The binder covered a largely hydrophobic patch on an HPr domain-containing protein from Olsenella. Two helical stretches formed this surface, one presenting a pair of valines and the other a cluster of methionines, with polar side chains around the rim. All structures and outcomes here were computed rather than measured, so the effects are plausible predictions that remain untested.

Target sequence: MHARRSSLSRRRGDARGLGFVRMGTHSLDPREDPMLEIPRDITDPLGLHVQLAVLLASEAQRWRSRVTLEHAGRVVDASQAMDLMMLGIRSGEHVVVRVEGPDEATASAALGRIVATF

Starting binder: MQRRRSRRERRAERRRRLIERLRRAYEAFREWFDRFFRRPSRLPGRARRRLVRIFRRIERNIRREFERKMREIENAQ

Computed backbone of the complex, before any changes:
């Protein structure tokens, strides 16, 4: 078979940082579906304040799945309460919580119930 | 009339603002956390000890987060 991947760098030296898409042996991946997503427009009048940030982070820490929160193009690890608080998310703003991992289905259900109260 | 700031001065100002925001967020967490710990509890001793352990774990994790973020901001210079 053709294992020419490692020697095909035309620029040399750049091949070590492989930030390209890694799909198994499938020909093409027409979709790089994200993990499970929980979109939310924040309705709490104080935004994503301390209590909500601690609640979300504590729940995210219970699961083996990786949990992230995206706001305005920024992505943080949702298990880190300080990162959540530093985003300064206000009432009415949109976030997406994403869950990926071995227990993502049950984790996303539990996280979804919490995020629905935000 | 306003003086133009150099790129270096603008970066330093952004860094100071980030540090201040981080400190305020941590202070807000500490105030919230201390409020829960100071409240009288009617829970039985076993349940209270479990709750205290959970809250102490949360406090340790967030303190480590704060310290780590502070180092990251300082090291980005």
């Amino acid at each position: 078979m053709h294992a020419r991947r490692s020697s095909l760098s035309r620029r040399r030296g750049d091949a070590r940082g492989l930030g390209f898409v890694r799909m198994g042996t499938h020909s093409l991946d027409p979709r790089e579906d994200p993990m499970l997503e929980i979109p939310r427009d924040i309705t709490d009048p104080l935004g994503l304040h301390v209590q909500l940030a601690v609640l979300l982070a504590s729940e995210a820490q219970r699961w083996r799945s990786r949990v992230t929160l995206e706001h305005a193009g920024r992505v943080v690890d949702a298990s880190q309460a300080m990162d959540l608080m530093m985003l300064g998310i206000r009432s009415g703003e949109h976030v997406v919580v994403r869950v990926e991992g071995p227990d993502e289905a049950t984790a996303s259900a539990a996280l979804g119930r919490i995020v629905a109260t935000f | 009339m306003q003086r133009r700031r150099s790129r270096r001065e603008r970066r330093a100002e952004r860094r100071r603002r980030l540090i201040e925001r981080l400190r305020r967020a941590y202070e807000a967490f500490r105030e919230w956390f201390d409020r829960f710990f100071r409240r009288p509890s009617r829970l039985p001793g076993r349940a209270r000890r479990r709750l205290v352990r959970i809250f102490r774990r949360i406090e340790r994790n967030i303190r480590r987060e704060f310290e780590r973020k502070m180092r990251e901001i300082e090291n980005a210079q």

The 77-residue minibinder laid two helices across the patch. From the first, R21, L22 and Y26 met the target's M82 and M86, while F29 and W32 covered the area around target V54. From the second, I58, I62 and F66 added hydrophobic contacts, and E65, R68 and K69 made polar ones along the target's Q80 to D83. Each mutant was made from, and compared with, the best design so far, called the baseline.

The first mutant, R21I/E65T, came out far behind in the prediction and had no reliable docked position. R21, on the first helix, had hydrogen-bonded to the backbone of target M86, and E65, on the second, to that of target A81 and M82. Isoleucine has no side-chain donor and threonine has a short reach, so either change could have removed an anchor.

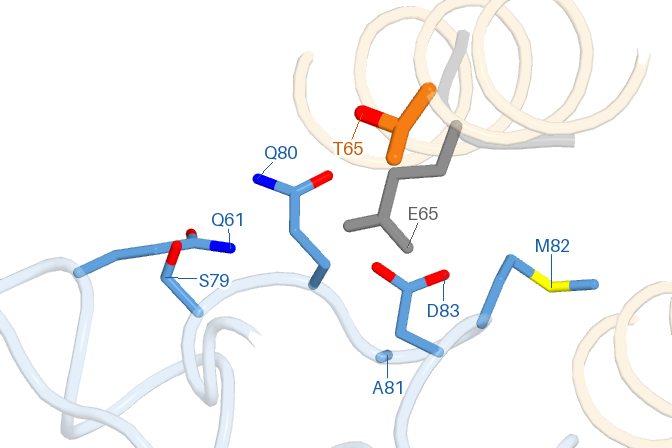
E65T overlaid on the baseline pose near target Q80, A81 and M82, with the old side chain gray, the new one orange and target residues blue. In every panel, a dashed line is a polar contact in that particular model; the discussion ignores those that don't recur across predictions.

R21K/F66I was predicted to diminish binding sharply, leaving the binder's placement uncertain. Lysine kept the charge of R21 but lacked the guanidinium group available to bond with the backbone of target M86. Isoleucine replaced a ring that had rested on target M82 with a smaller, branched group. The two effects could not be separated.

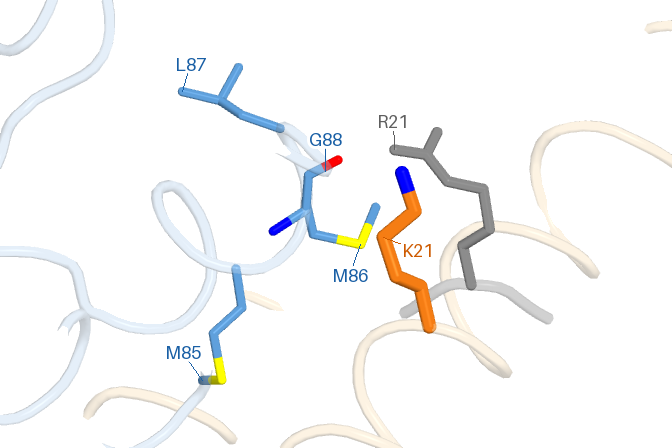
R21K overlaid on the baseline pose beside target M85, M86 and L87.

With K69I alone, predicted binding was much weaker, and no convincing complex formed. The lysine had lain against target D83 and formed a salt bridge with it. Isoleucine offers that carboxylate no partner, which suggested that the ion pair helped hold the second helix in place.

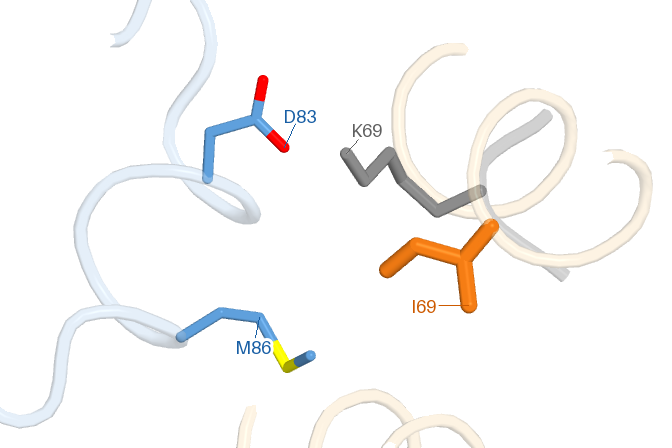
K69I overlaid on the baseline pose near target D83 and M86.

E65R also fell far behind in the prediction, without a dependable pose. The glutamate had touched target Q80 and M82 as well as bonding to the backbone at A81 and M82. Exposed backbone NH groups at the start of a helix suit a carboxylate, and arginine, a positively charged donor, probably could not serve them.

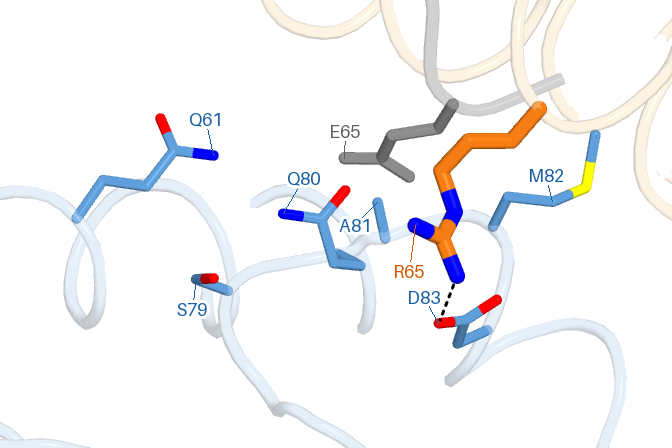
E65R beside target Q80, A81, M82 and D83.

Predicted binding was far weaker for E65L too, and its docking was unresolved. Leucine is close to glutamate in size and might have preserved some packing against target M82, but its side chain cannot hydrogen-bond. This pointed to the backbone bonds as the important contribution of E65.

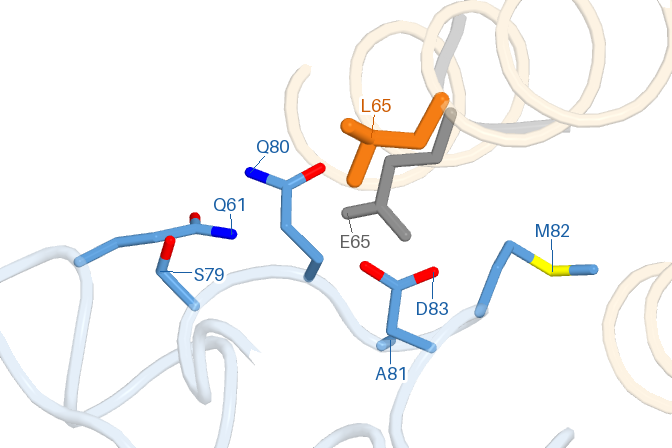
E65L overlaid on the baseline pose near target Q80, A81 and M82.

N61D/R68V, both on the second helix, came out far behind, with no trustworthy predicted pose. Binder N61 had only grazed target Q61, whereas R68 had hydrogen-bonded to target Q80. Valine cannot make that bond, although the new negative charge at 61 may also have contributed.

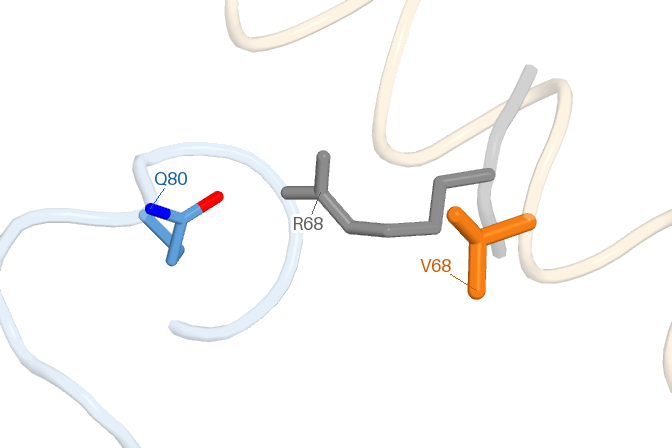
R68V overlaid on the baseline pose next to target Q80.

L18Y/L22Q was predicted to diminish binding greatly, and the binder found no settled position. On the first helix, L18 had brushed target M86, and L22 had sat against both M82 and M86. A polar amide may have been unwelcome between the methionines, or the larger tyrosine may have crowded their edge.

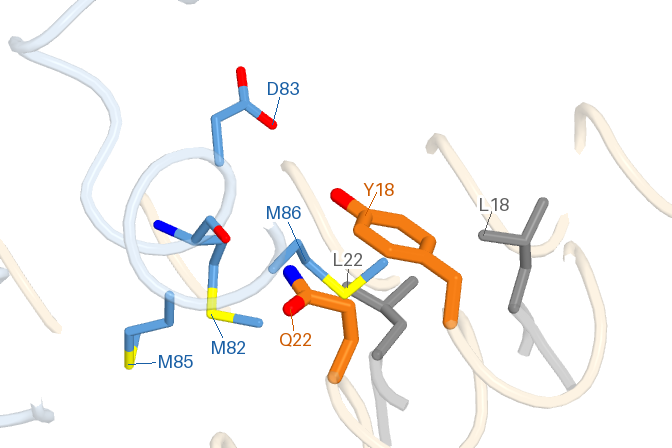
L22Q and L18Y overlaid on the baseline pose around target M82 and M86.

For F29R/R68K, predicted binding was much weaker and the arrangement of the complex uncertain. F29 had covered target V54 and M85, so arginine brought a charge to a greasy surface, which is usually costly. The shorter lysine at 68 may also have missed the hydrogen bond to target Q80.

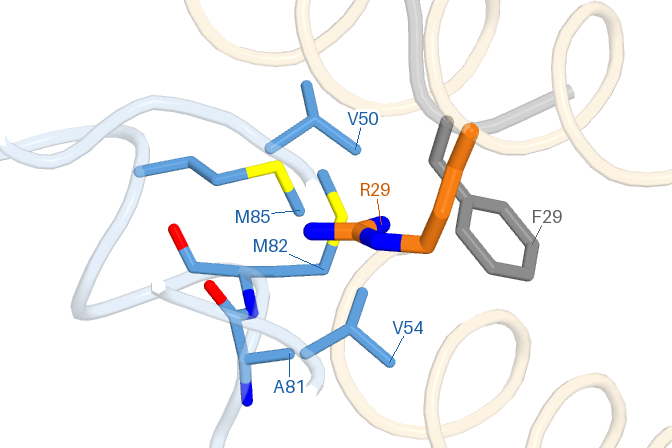
F29R overlaid on the baseline pose near target V50, V54 and M85.

F29L/K69F finished far behind in the prediction, again lacking a credible pose. Leucine kept position 29 hydrophobic but offered target V54 and M85 less surface than the ring had. Phenylalanine at 69 could not form the salt bridge to target D83, a loss that by itself might have explained the result, given K69I.

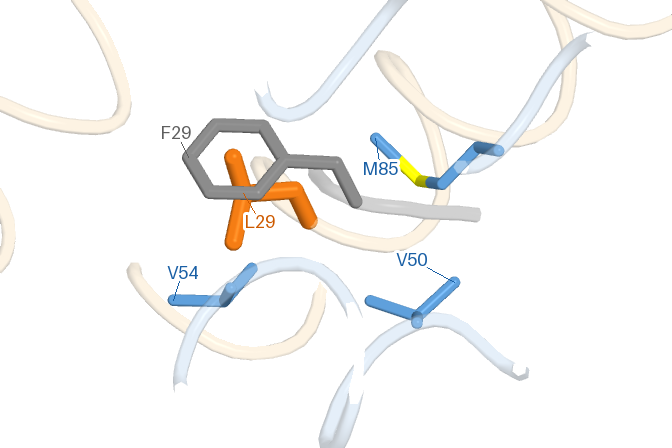
F29L overlaid on the baseline pose near target V50, V54 and M85.

R3S/F66Y was predicted to boost binding and became the baseline. Position 3, in a loop near the binder's N terminus, made no lasting contact with the target before or after. Y66 rested on target M82 as the phenylalanine had, keeping a ring against the methionine while adding a hydroxyl. The contacts did not explain the gain, and neither change was tested alone.

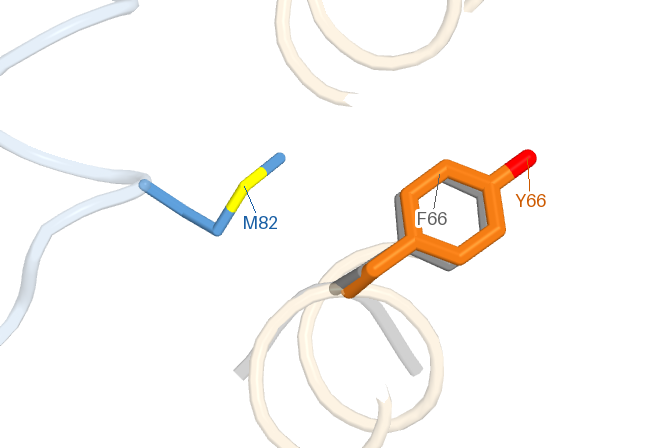
F66Y beside target M82.

On this new baseline, N61L/I62L gave much weaker predicted binding and no well-defined complex. I62 had fitted against target A81 and M82, and leucine, though the same size, branches farther from the backbone and may have fitted poorly. The other change put a hydrophobic group where N61 had lightly touched the polar target Q61.

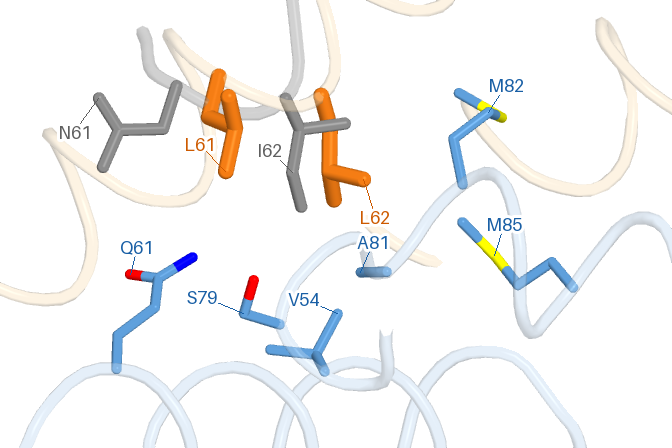
I62L and N61L near target Q61, A81 and M82.

W32M/I62Y came out far behind in the prediction and could not be placed with confidence. The broad indole of W32, on the first helix, had spanned target V50, Q51 and V54, an area a slender methionine would struggle to cover. Tyrosine at 62 may meanwhile have been too bulky for the space by target A81 and M82.

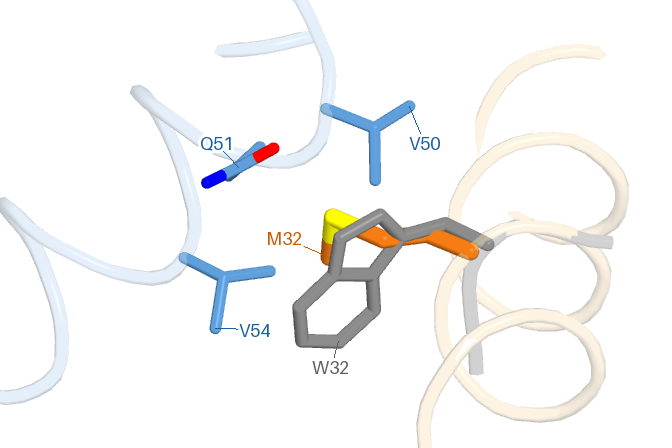
W32M overlaid on the baseline pose near target V50, Q51 and V54.

R21K/F29P was predicted to diminish binding severely, with no reliable pose. In this baseline F29 reached target V50 as well as V54 and M85. Proline gave up that ring and probably distorted the first helix. Lysine at 21 again put the bond to the backbone of target M86 at risk, while retaining a positive charge near target R74.

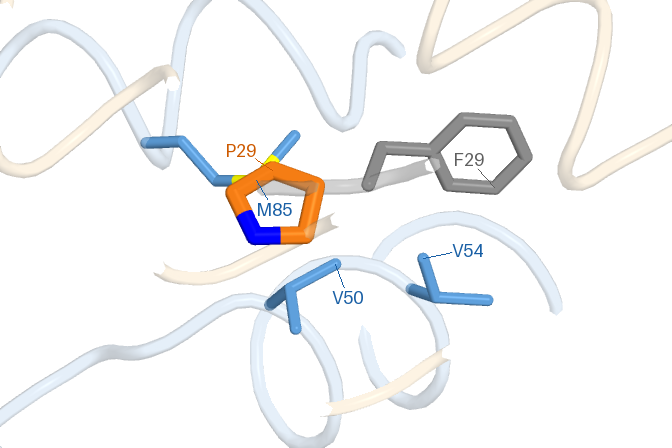
F29P near target V50, V54 and M85.

Predicted binding was far weaker with L18W/K69R, and the docking was ambiguous. Arginine could in principle have kept the salt bridge from position 69 to target D83, but its geometry differs from that of lysine. Alternatively, tryptophan may have been too large where L18 had just skimmed target M86.

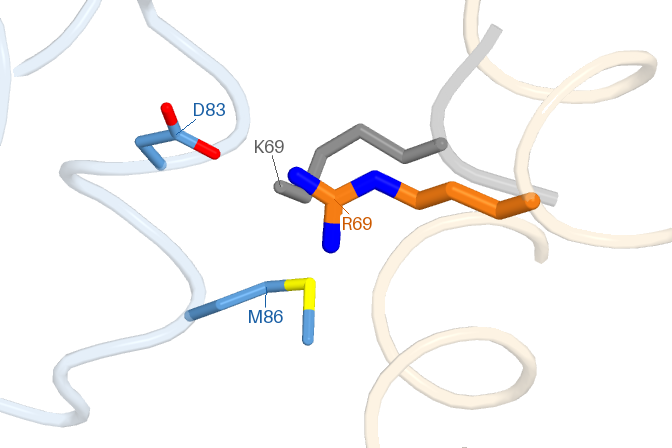
K69R overlaid on the baseline pose near target D83 and M86.

R21L/A28M came out far behind in the prediction, although this mutant did keep a defined pose. M28, on the first helix, packed against target V50, which alanine had scarcely reached. L21 removed the like-charge pairing with target R74, but it lost the backbone hydrogen bond to M86 and most of the contact with that residue. Those losses seemed to outweigh any benefit, though M28 itself may have done harm.

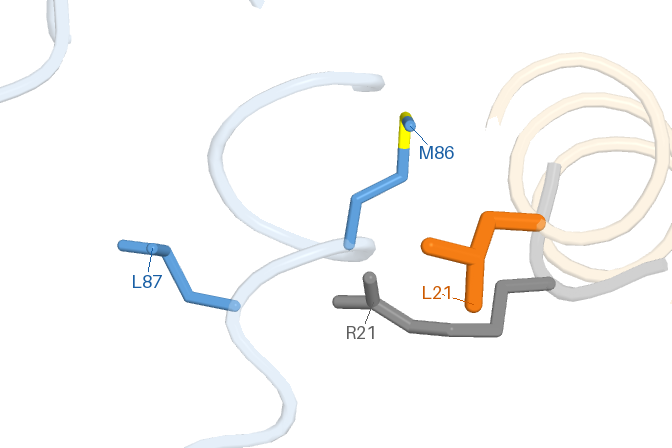
R21L beside target M86 and L87.

A28N/I62V came out ahead in the prediction, and both changes were carried forward. N28 remained at the fringe of target V50, much like the alanine. V62 kept the contact with target M82 but no longer packed against A81. Valine retains the β-branching that leucine and tyrosine lack, and a compact side chain of that shape may suit this spot, but the gain could not be assigned to one change.

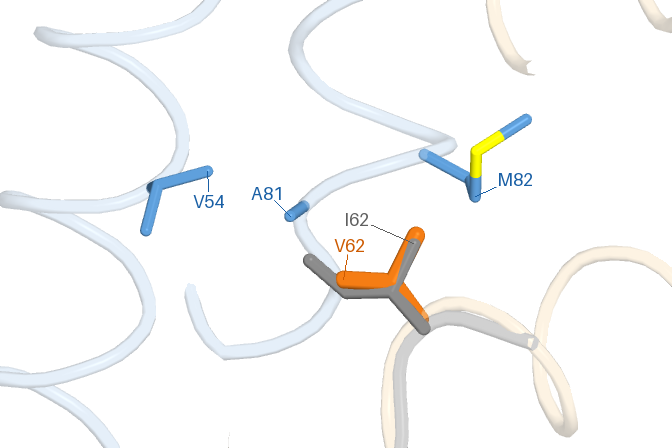
I62V near target V54, A81 and M82.

R21P made predicted binding much weaker and left no clear docking position. The arginine had both lain against target M86 and bonded to its backbone. Proline cannot donate that bond and tends to kink a helix, so lost contact and local distortion were both plausible causes.

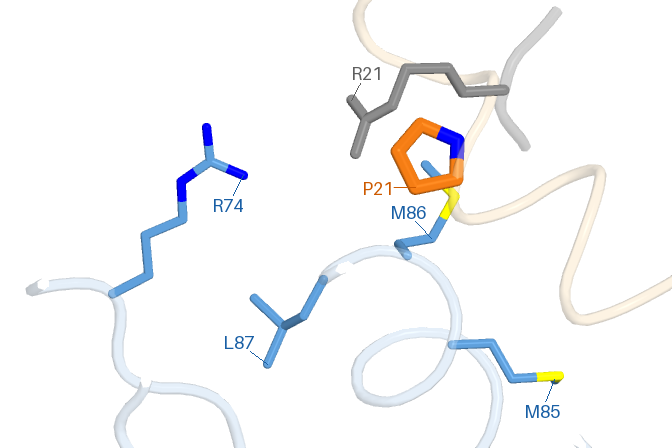
R21P overlaid on the baseline pose near target R74, M85 and M86.

N61S/K69T fell far behind in the prediction, with the binder's position unresolved. Serine shortened a residue that had made only glancing contact with target Q61. Threonine, short and uncharged, could not reproduce the salt bridge to target D83, which seemed the likelier cause in light of K69I.

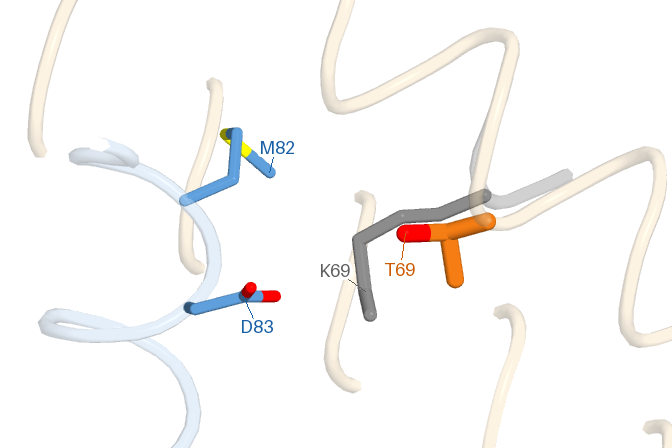
K69T overlaid on the baseline pose near target M82 and D83.

With L22A, predicted binding was stronger, and the change was kept. Leucine had contacted both target M82 and M86, whereas alanine touched only M86. Binder K69 now packed against M86 as well. The smaller, still nonpolar side chain may have let the methionines and the lysine settle more comfortably, something the longer glutamine tried earlier would not have offered.

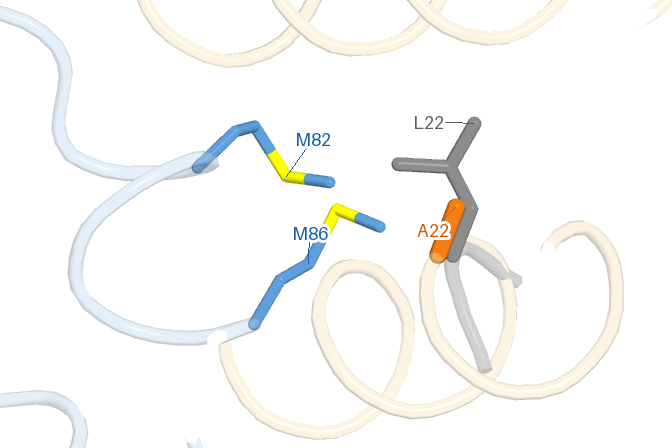
L22A beside target M82 and M86.

That mutant was the best design overall, carrying R3S/L22A/A28N/I62V/F66Y. It came out far ahead of the start in the prediction, with a confidently modelled interface.

Final binder: MQSRRSRRERRAERRRRLIERARRAYENFREWFDRFFRRPSRLPGRARRRLVRIFRRIERNVRREYERKMREIENAQ

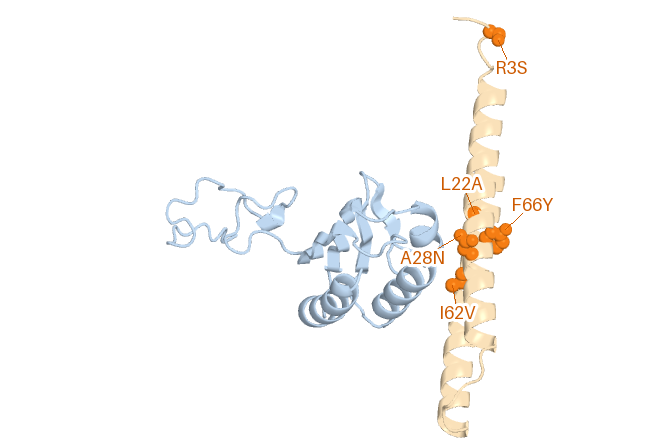
The whole final complex, with the target pale blue, the binder pale orange and side chains that differ from the start as orange spheres.

The predictions favored hydrophobic cover for the target's valines and methionines, held in register by polar anchors. Binder F29 and W32 supplied broad rings over the area of target V50 and V54, assisted by I58, while Y26, V62 and Y66 surrounded target M82. Small nonpolar side chains suited positions 22 and 62. The best-supported anchors were a glutamate at 65 for the backbone of target A81 and M82, a lysine at 69 for target D83, and an arginine at 21 for the backbone of target M86, despite nearby R74. The bond from binder R68 to target Q80 also looked worth keeping.

The predictions argued against trading these anchors for hydrophobic groups, reversing the charge at 65 or placing proline in the first helix. On the less certain evidence of paired changes, they also disfavored swapping lysine and arginine at the anchors, giving up the rings at 29, 32 or 66, and adding bulk at 18 or 62.